# A nanobody against a helix and loop of an acyl carrier protein

The surface covered by this nanobody consisted mainly of one helix and the loop following it, on an acyl carrier protein from Micromonosporaceae. All structures and effects on binding described here were computed by a prediction model, not measured at the bench.

Target sequence: MSGQADRRAGTDIMARIHAVFDQRRPVGLDTNFFEAGLSSATLAEILTDLGQLGLTCTLIDLYRYPTVRQLTAATRPDSTPATSSPLPWLASG

Starting nanobody: DVQLQASGGGSVQAGGSLRLSCVASQNIRDFFTMGWYRQVPGSQRERVALIGDRTTSYAGSVEGRFTISRDNAKNSIYLQMNNLKPEDSAVYYCRALDDSDYWGQGTQVTVSS

Co-folded model of the target and the binder:
């Protein structure tokens, strides 16, 4: 029963990250970027687009977190909010 | 399992309009995103439009002409397609994504010049 909390911020950023990859090739949330047929040139474009969302990622980060779900989780500070309040991304992006 | 039923395709002349509908067999608020993709024979499916909780995105080739929308009460998403061009001819597929990836059967859109 825990699908409610902070859905707005977490869902919004994951949806934006997903759209960046998905516009090049349809991917799910757990599709491995390096098994999905995305070329090195395409991944470089993706890194640029992610930077425009405010995510400072390198290609090494994509190897480390090679799915939308994993990458999204890695962009949250400590992956847990300090209180029962909103995620840091919710308030400031 | 989730079933997606796409409809509303057909033949129109260039400059015309069509509205596609996709009805899901479950509450669409449970999906991470839904969207429309299209495919011509011999090519990969390409994204046309996505809709999430507070986000929409469009392929550049359709921006300003197509509008995706959702109606949670009817478990449906729609694609309003205006100013259609022959290049828009394709089979259009509805997709729903959560932890799993669901695709509808597709509906044919044919735009003649």
């Amino acid at each position: 029963m825990s699908g409610q909390a902070d859905r707005r911020a977490g869902t919004d950023i994951m949806a934006r990250i997903h759209a960046v990859f998905d516009q090049r090739r349809p991917v799910g949330l757990d599709t491995n970027f390096f098994e999905a047929g995305l070329s090195s040139a395409t991944l470089a474009e993706i890194l640029t687009d992610l930077g425009q969302l405010g995510l400072t990622c390198t290609l090494i980060d994509l190897y480390r977190y090679p799915t939308v779900r994993q990458l999204t989780a890695a962009t949250r500070p400590d992956s847990t909010p300090a209180t029962s309040s909103p995620l840091p991304w919710l308030a400031s992006g | 399992d989730v079933q997606l039923q796409a409809s509303g395709g057909g033949s129109v002349q260039a400059g015309g309009s069509l509205r596609l509908s996709c009805v899901a067999s479950q509450n669409i608020r449970d999906f991470f995103t839904m969207g429309w993709y299209r495919q011509v024979p011999g090519s990969q499916r390409e994204r046309v439009a996505l809709i999430g909780d507070r986000t929409t995105s469009y392929a550049g080739s359709v921006e300003g002409r197509f509008t995706i929308s959702r109606d949670n009460a009817k478990n449906s998403i729609y694609l309003q397609m205006n100013n259609l061009k022959p290049e828009d001819s394709a089979v259009y597929y509805c997709r729903a994504l959560d932890d799993s990836d669901y695709w509808g059967q597709g509906t044919q859109v044919t735009v003649s010049s």

Numbering is sequential along each chain rather than following an antibody scheme, and residues are the binder's unless assigned to the target.

At the start, Phe32 of CDR1 and Leu97 of CDR3 both lay against the target's His18 and Leu29. Tyr37 and Arg95 converged on the target's Asp22, while Tyr37 and Trp103 covered its Pro26. Arg47 hydrogen-bonded to target Gln23, and Asp99 formed a salt bridge with target Arg69.

## The central patch and its rim

The first variant changed leucine 50 to arginine, arginine 95 to tyrosine and leucine 97 to isoleucine. Leu50 had rested on target Ala19, and Leu97 on target His18, Gly28 and Leu29. Arg95 had paired with target Asp22 and hydrogen-bonded to the backbone of target Val27. With these substitutions introduced, predicted affinity fell. The binder could not be placed reliably; losing the charge at 95 was one plausible cause.

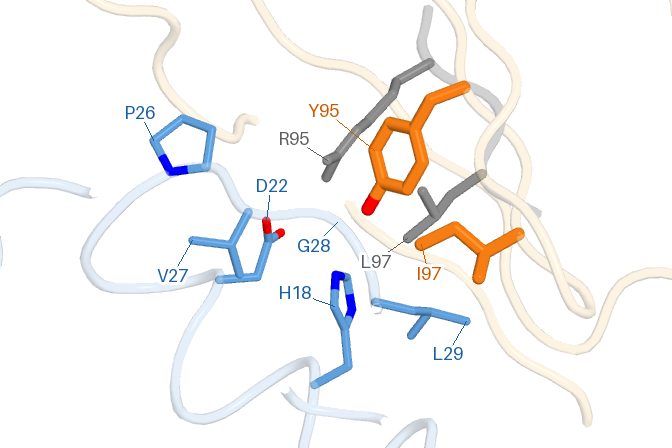
Leucine 97 to isoleucine and arginine 95 to tyrosine near target His18, Asp22 and Leu29, with old side chains gray, new ones orange and target residues blue. The close-ups each come from a single predicted structure, whose polar contacts are dashed; a bond that most other predictions lack is treated as absent in the text.

Next came arginine 29 to leucine, serine 57 to threonine and serine 100 to leucine. Of these positions, only Ser57 had reached the target, grazing its Ala19. For predicted binding, the set was inconsequential. Thr57 settled against target Ala19, apparently to little effect, and neither leucine found a lasting partner.

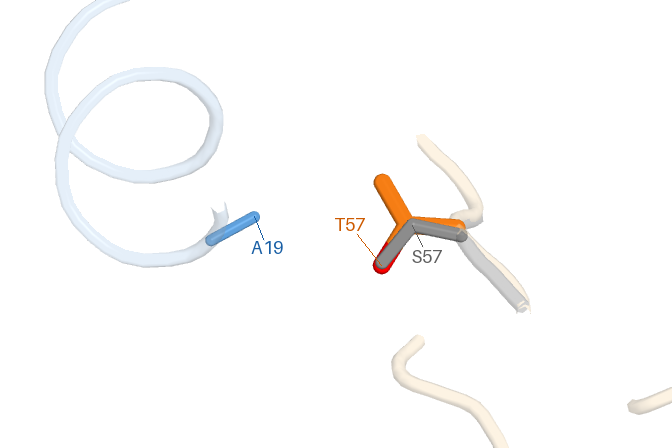
Serine 57 to threonine beside target Ala19.

Another variant combined phenylalanine 32 to leucine, arginine 54 to leucine, arginine 95 to lysine and leucine 97 to phenylalanine. Phe32 had covered target Thr11, Met14, Ala15, His18 and Leu29, Arg54 had brushed target Asp12, and Arg95 and Leu97 had spanned helix and loop. Modelled binding deteriorated versus the current lead, still the starting design. No dependable pose emerged, perhaps because so much of the centre changed at once.

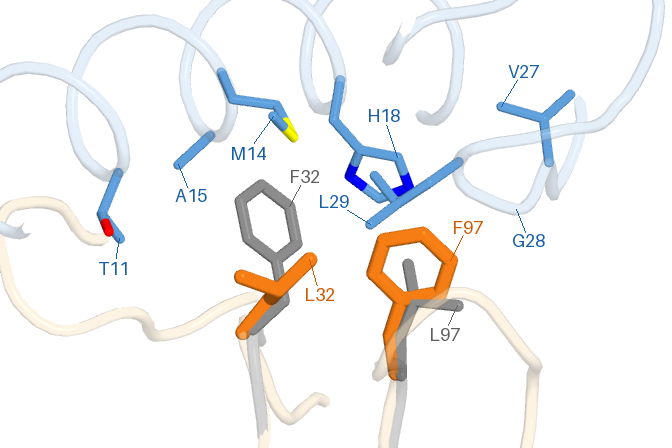
Phenylalanine 32 to leucine and leucine 97 to phenylalanine, overlaid on the earlier pose near target Met14, His18 and Leu29.

Arginine 54 to asparagine, threonine 55 to phenylalanine and serine 57 to tryptophan altered a stretch that had skimmed target Asp12, Ala15, Arg16 and Ala19. The predicted consequence was worse binding. The arrangement of the complex was uncertain, though the aromatic rings may have been too bulky beside the helix.

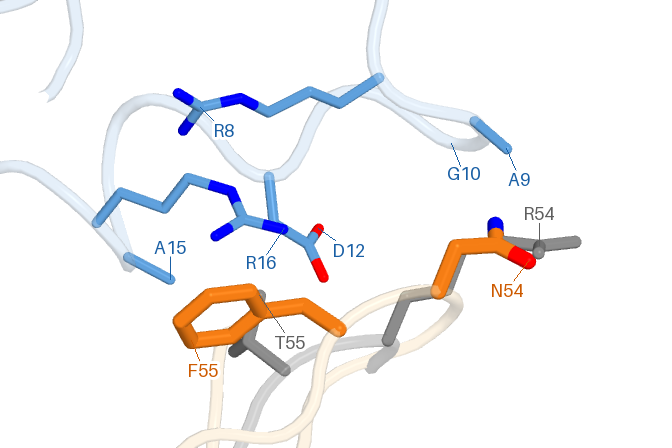
Threonine 55 to phenylalanine and arginine 54 to asparagine near target Asp12, Ala15 and Arg16.

The following variant changed arginine 29 to glutamate, threonine 33 to serine, aspartate 53 to glutamate and serine 57 to valine. Thr33 had just reached target His18, and Ser57 target Ala19; the others had no stable contact. With this set introduced, predicted affinity rose sharply, and it became the current lead.

None of the new side chains held the target steadily. Instead, Arg47 gained a salt bridge to target Asp22, along with packing and a backbone hydrogen bond at target Ala19. Leu50 lost its packing on that alanine, as did Phe32 on target Thr11. The binder seemed to have reseated itself, but no single substitution could be credited.

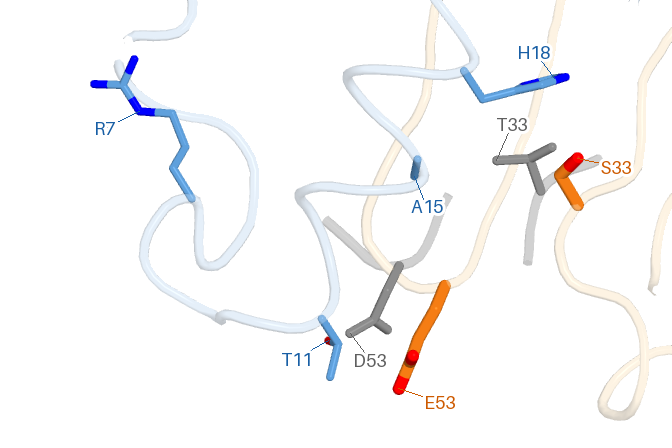
Aspartate 53 to glutamate and threonine 33 to serine near target Arg7, Thr11 and His18.

On that background came phenylalanine 32 to leucine, leucine 50 to glutamine, leucine 97 to asparagine and aspartate 98 to leucine. Phe32 and Leu97 had shared target His18 and Leu29, with glancing contacts from Leu50 to target His18 and Asp22 and from Asp98 to target Leu29. For predicted binding, the combination was very harmful. There was no trustworthy pose, but a smaller residue at 32 and a polar one at 97 could have eroded the hydrophobic contact.

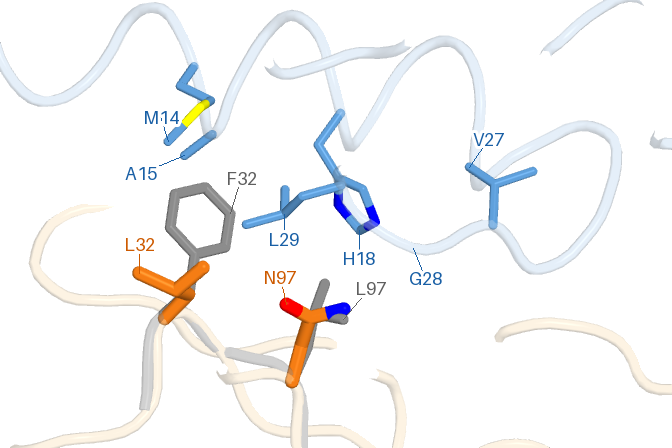
Phenylalanine 32 to leucine and leucine 97 to asparagine, overlaid on the earlier pose near target His18 and Leu29.

Phenylalanine 32 to leucine was then joined by arginine 54 to leucine and aspartate 101 to proline. While Phe32 had pressed on the helix, Arg54 had only grazed target Thr11 and Asp12, and Asp101 target Gly28. Computed binding deteriorated greatly versus the current lead, leaving the binder's position unresolved. Beyond the loss of the ring, proline may have distorted CDR3.

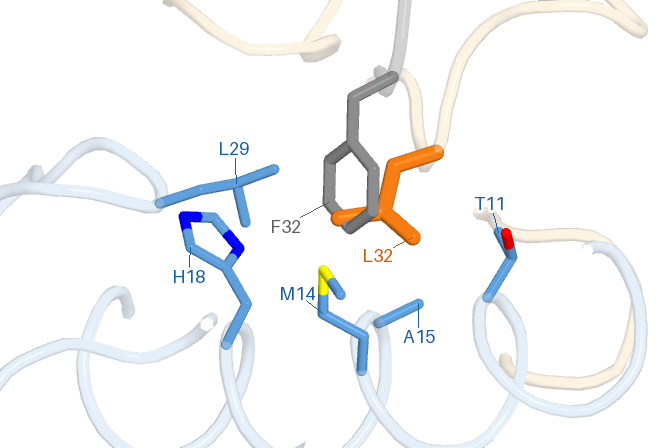
Phenylalanine 32 to leucine among target Thr11, Met14, Ala15, His18 and Leu29.

## CDR2 along the helix

Threonine 55 to serine trimmed a residue that now rested on target Ala15. Here the prediction was that binding worsened. Ser55 kept no steady contact, and Arg47 lost its packing on target Ala19, suggesting that the threonine methyl group helped seat CDR2.

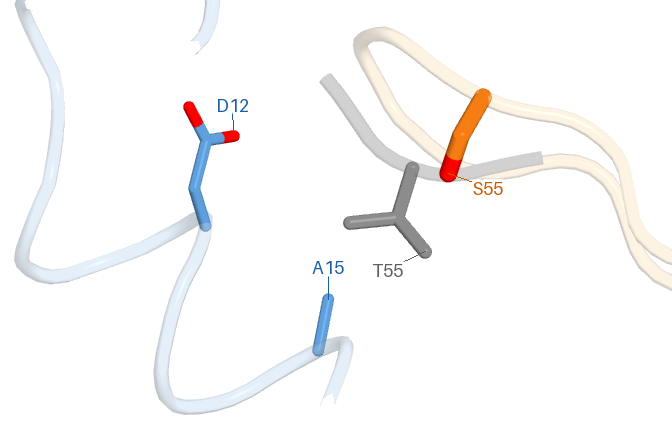
Threonine 55 to serine near target Asp12 and Ala15.

Arginine 54 to valine replaced a side chain in light contact with target Thr11 and Asp12. With valine introduced, predicted affinity held steady. Val54 lay against target Asp12, so the positive charge appeared dispensable, although the current lead kept its arginine.

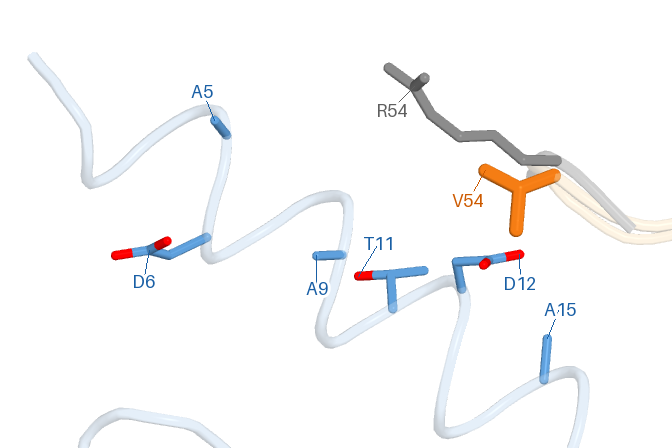
Arginine 54 to valine near target Thr11, Asp12 and Ala15.

Glutamate 53 to threonine changed a residue with no regular partner on the target. For modelled binding, it made no real difference and was not retained. Threonine found no partner either, which probably explained the indifference.

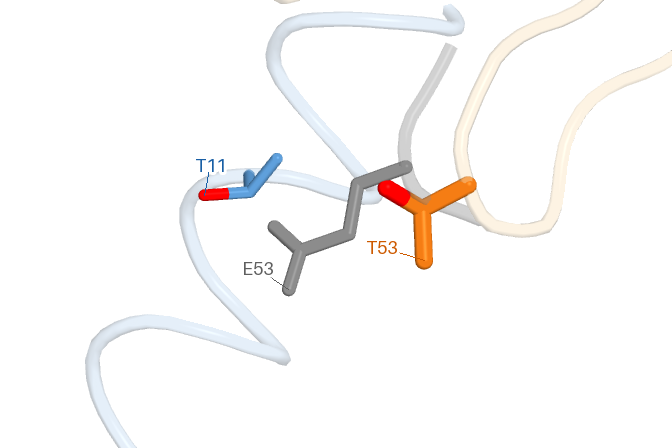
Glutamate 53 to threonine near target Thr11.

Leucine 50 to alanine shortened a side chain that only brushed target His18 and Asp22. Predicted binding improved, and this variant became the current lead. Ala50 made no lasting contact, but Glu53 gained a salt bridge to target Arg8. Removing poorly used bulk may have let CDR2 settle more comfortably.

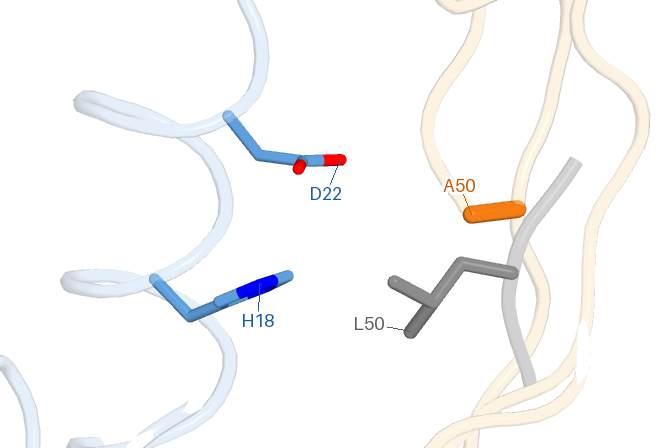
Leucine 50 to alanine near target His18 and Asp22.

## Across the helix and loop

The next variant carried glutamate 53 to aspartate, leucine 97 to isoleucine and aspartate 99 to asparagine. Glu53 had paired with target Arg8, and Leu97 had covered target His18, Gly28 and Leu29. Asp99 had paired with target Arg69, despite the like charge of nearby target Asp30. The computed consequence was weaker binding. Asp53 lost contact, Ile97 kept only target Leu29, and Asn99 reduced the salt bridge to a hydrogen bond. Any of these losses could have contributed.

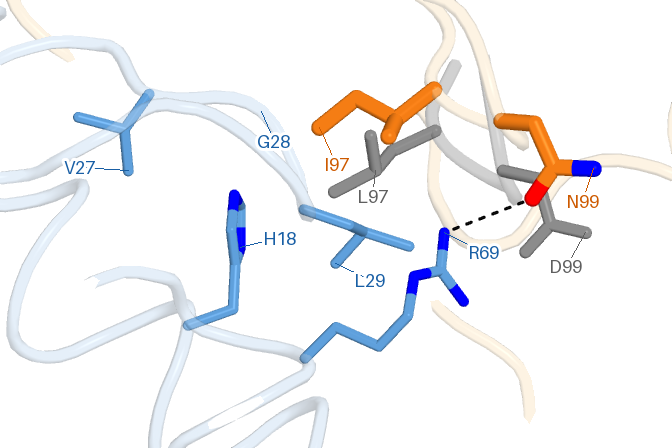
Leucine 97 to isoleucine and aspartate 99 to asparagine near target His18, Leu29 and Arg69.

Arginine 95 to lysine, on its own, changed the residue linking target Asp22 to the backbone of target Val27. With lysine introduced, predicted affinity fell steeply, and no reliable pose remained. Charge alone was evidently insufficient: arginine's broad guanidinium group can probably reach both partners where lysine's amine cannot.

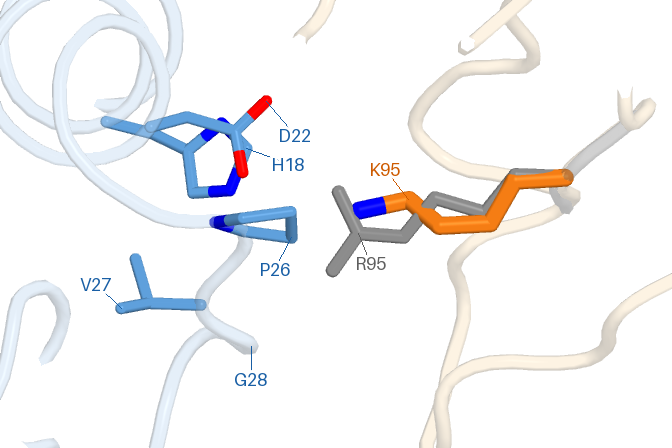
Arginine 95 to lysine, overlaid on the earlier pose near target Asp22 and Val27.

Arginine 54 to alanine removed a side chain that by now leaned on target Arg8. For predicted binding this was inconsequential, and the current lead stood. Ala54 sat against target Thr11 and Asp12 instead, again suggesting a tolerant position.

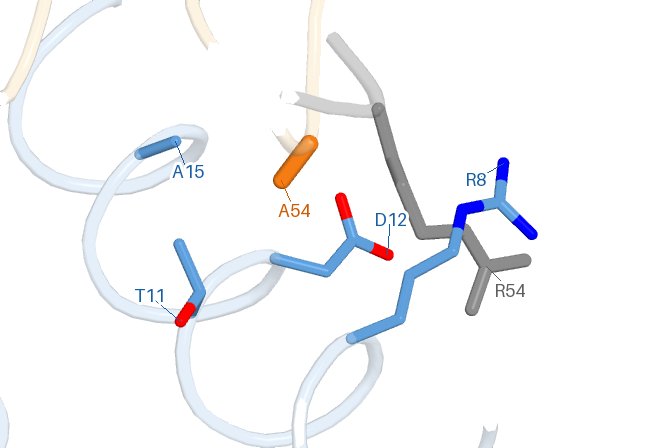
Arginine 54 to alanine near target Arg8, Thr11 and Asp12.

Phenylalanine 32 to leucine was then made alone, where the ring had touched target Thr11, Met14, Ala15, His18 and Leu29. Modelled binding deteriorated versus the current lead. Leucine kept those contacts except for target His18, and Thr55 lost its packing on target Ala15. The ring's reach to the histidine was likely what mattered.

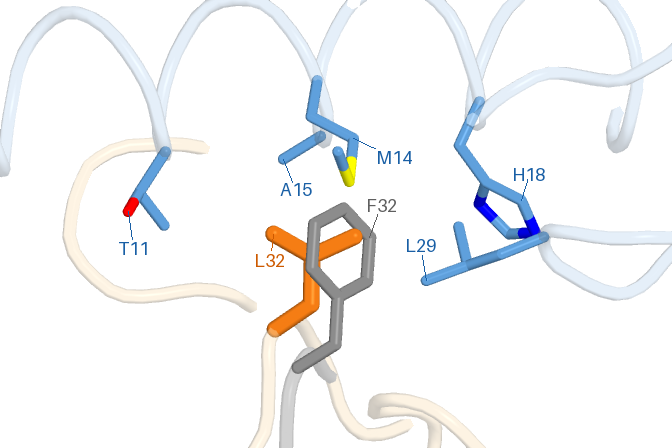
Phenylalanine 32 to leucine beside target Met14, Ala15, His18 and Leu29.

Alanine 50 to leucine, glutamate 53 to phenylalanine, valine 57 to threonine and aspartate 99 to glutamate came together. Ala50 had lacked a partner, Val57 had grazed target Ala19, and the acidic residues had paired with target Arg8 and Arg69. The prediction was far worse binding, with no well-defined complex. Restoring Leu50 reversed an earlier gain and probably contributed, though the other changes could not be separated from it.

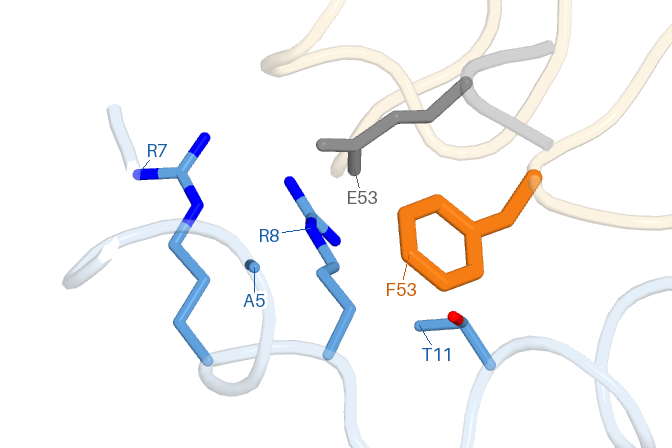
Glutamate 53 to phenylalanine near target Arg7, Arg8 and Thr11.

Arginine 95 to leucine, leucine 97 to phenylalanine and aspartate 99 to proline replaced the CDR3 side chains that had held the target's His18, Asp22, Val27 to Leu29, and Arg69. With these introduced, expected affinity dropped heavily. The binder had no convincing placement, plausibly because neither CDR3 salt bridge could form.

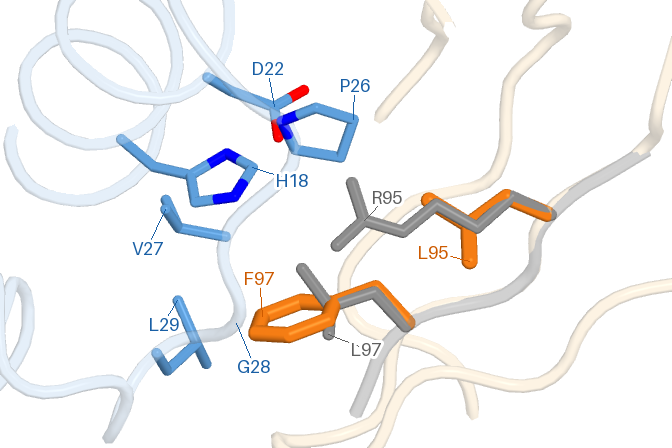
Leucine 97 to phenylalanine and arginine 95 to leucine, overlaid on the earlier pose near target His18, Asp22 and Leu29.

## The edges of the interface

Another variant changed asparagine 27 to threonine, threonine 55 to leucine and threonine 56 to isoleucine. Only Thr55 had made steady contact, with target Ala15. For predicted binding the set was beneficial, and it became the current lead. Leu55 reached both Ala15 and Arg16 of the target, while Thr27 and Ile56 stayed unengaged and Glu53 lost its salt bridge to target Arg8. Broader nonpolar contact at 55 was a reasonable explanation, but leucine was never tested alone.

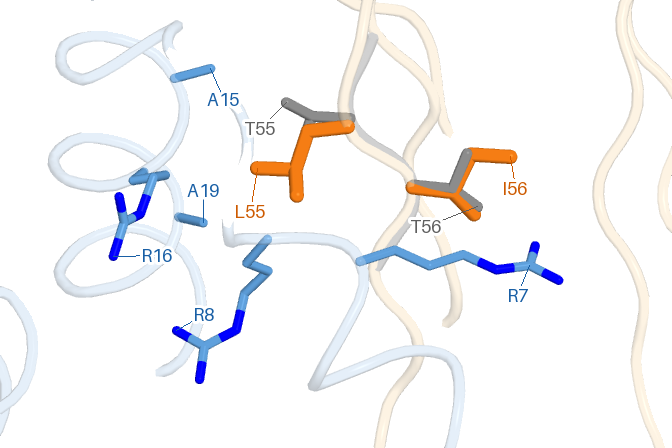
Threonine 55 to leucine and threonine 56 to isoleucine near target Ala15, Arg16 and Ala19, with the old binder overlaid on the new pose.

Aspartate 98 to leucine altered a residue that just reached target Leu29. Computed binding deteriorated versus the current lead. Leucine made the same marginal contact, so the contacts did not explain the loss.

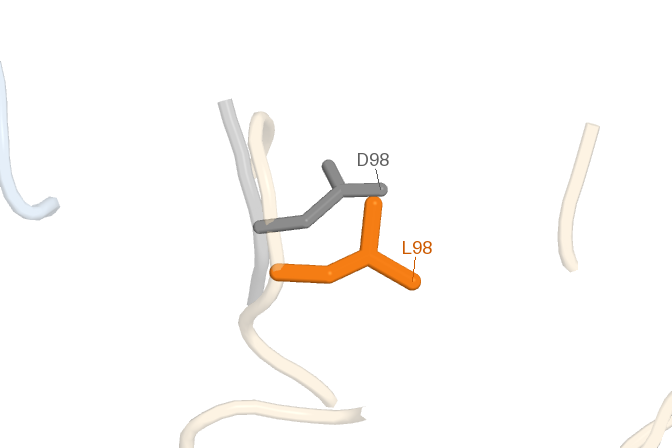
Aspartate 98 to leucine, with no target residue close enough to be drawn.

## The whole interface

The best design was the one that introduced Thr27, Leu55 and Ile56, carrying forward Glu29, Ser33, Ala50, Glu53 and Val57. It was predicted to bind far better than the start, with a confidently modelled interface. The central side chains were unchanged, and hydrogen bonds now also joined Gln44 to target Arg25 and Arg54 to target Thr11.

Final nanobody: DVQLQASGGGSVQAGGSLRLSCVASQTIEDFFSMGWYRQVPGSQRERVAAIGERLIVYAGSVEGRFTISRDNAKNSIYLQMNNLKPEDSAVYYCRALDDSDYWGQGTQVTVSS

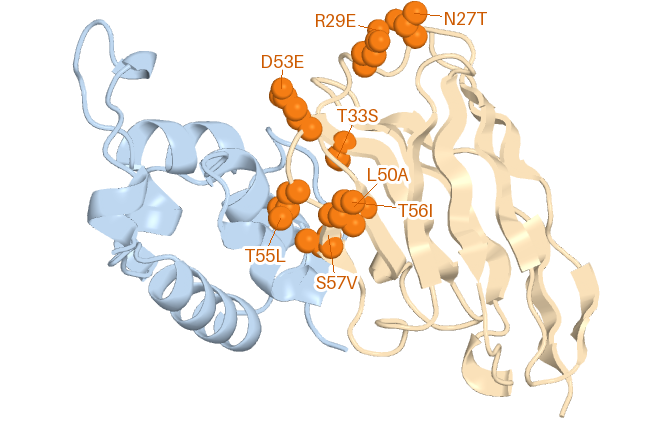
The final complex, with the target pale blue, the binder pale orange and side chains that differ from the start shown as orange spheres.

For this target, the predictions favored arginine at 95, bridging target Asp22 and the loop backbone, with Tyr37 and Arg47 engaging the same aspartate. They preferred phenylalanine to leucine at 32, against target His18 and Leu29. Leucine at 97 and aspartate at 99 also looked worth keeping, although they were only ever replaced alongside other residues. Tyr37 and Trp103 covered target Pro26, but the framework was never varied.

Along the helix, the predictions favored a small residue at 50 and, less certainly, a medium-sized aliphatic one at 55, while position 54 tolerated valine or alanine. They argued against lysine at 95, serine at 55 and leucine at 98, and against changing several central side chains at once.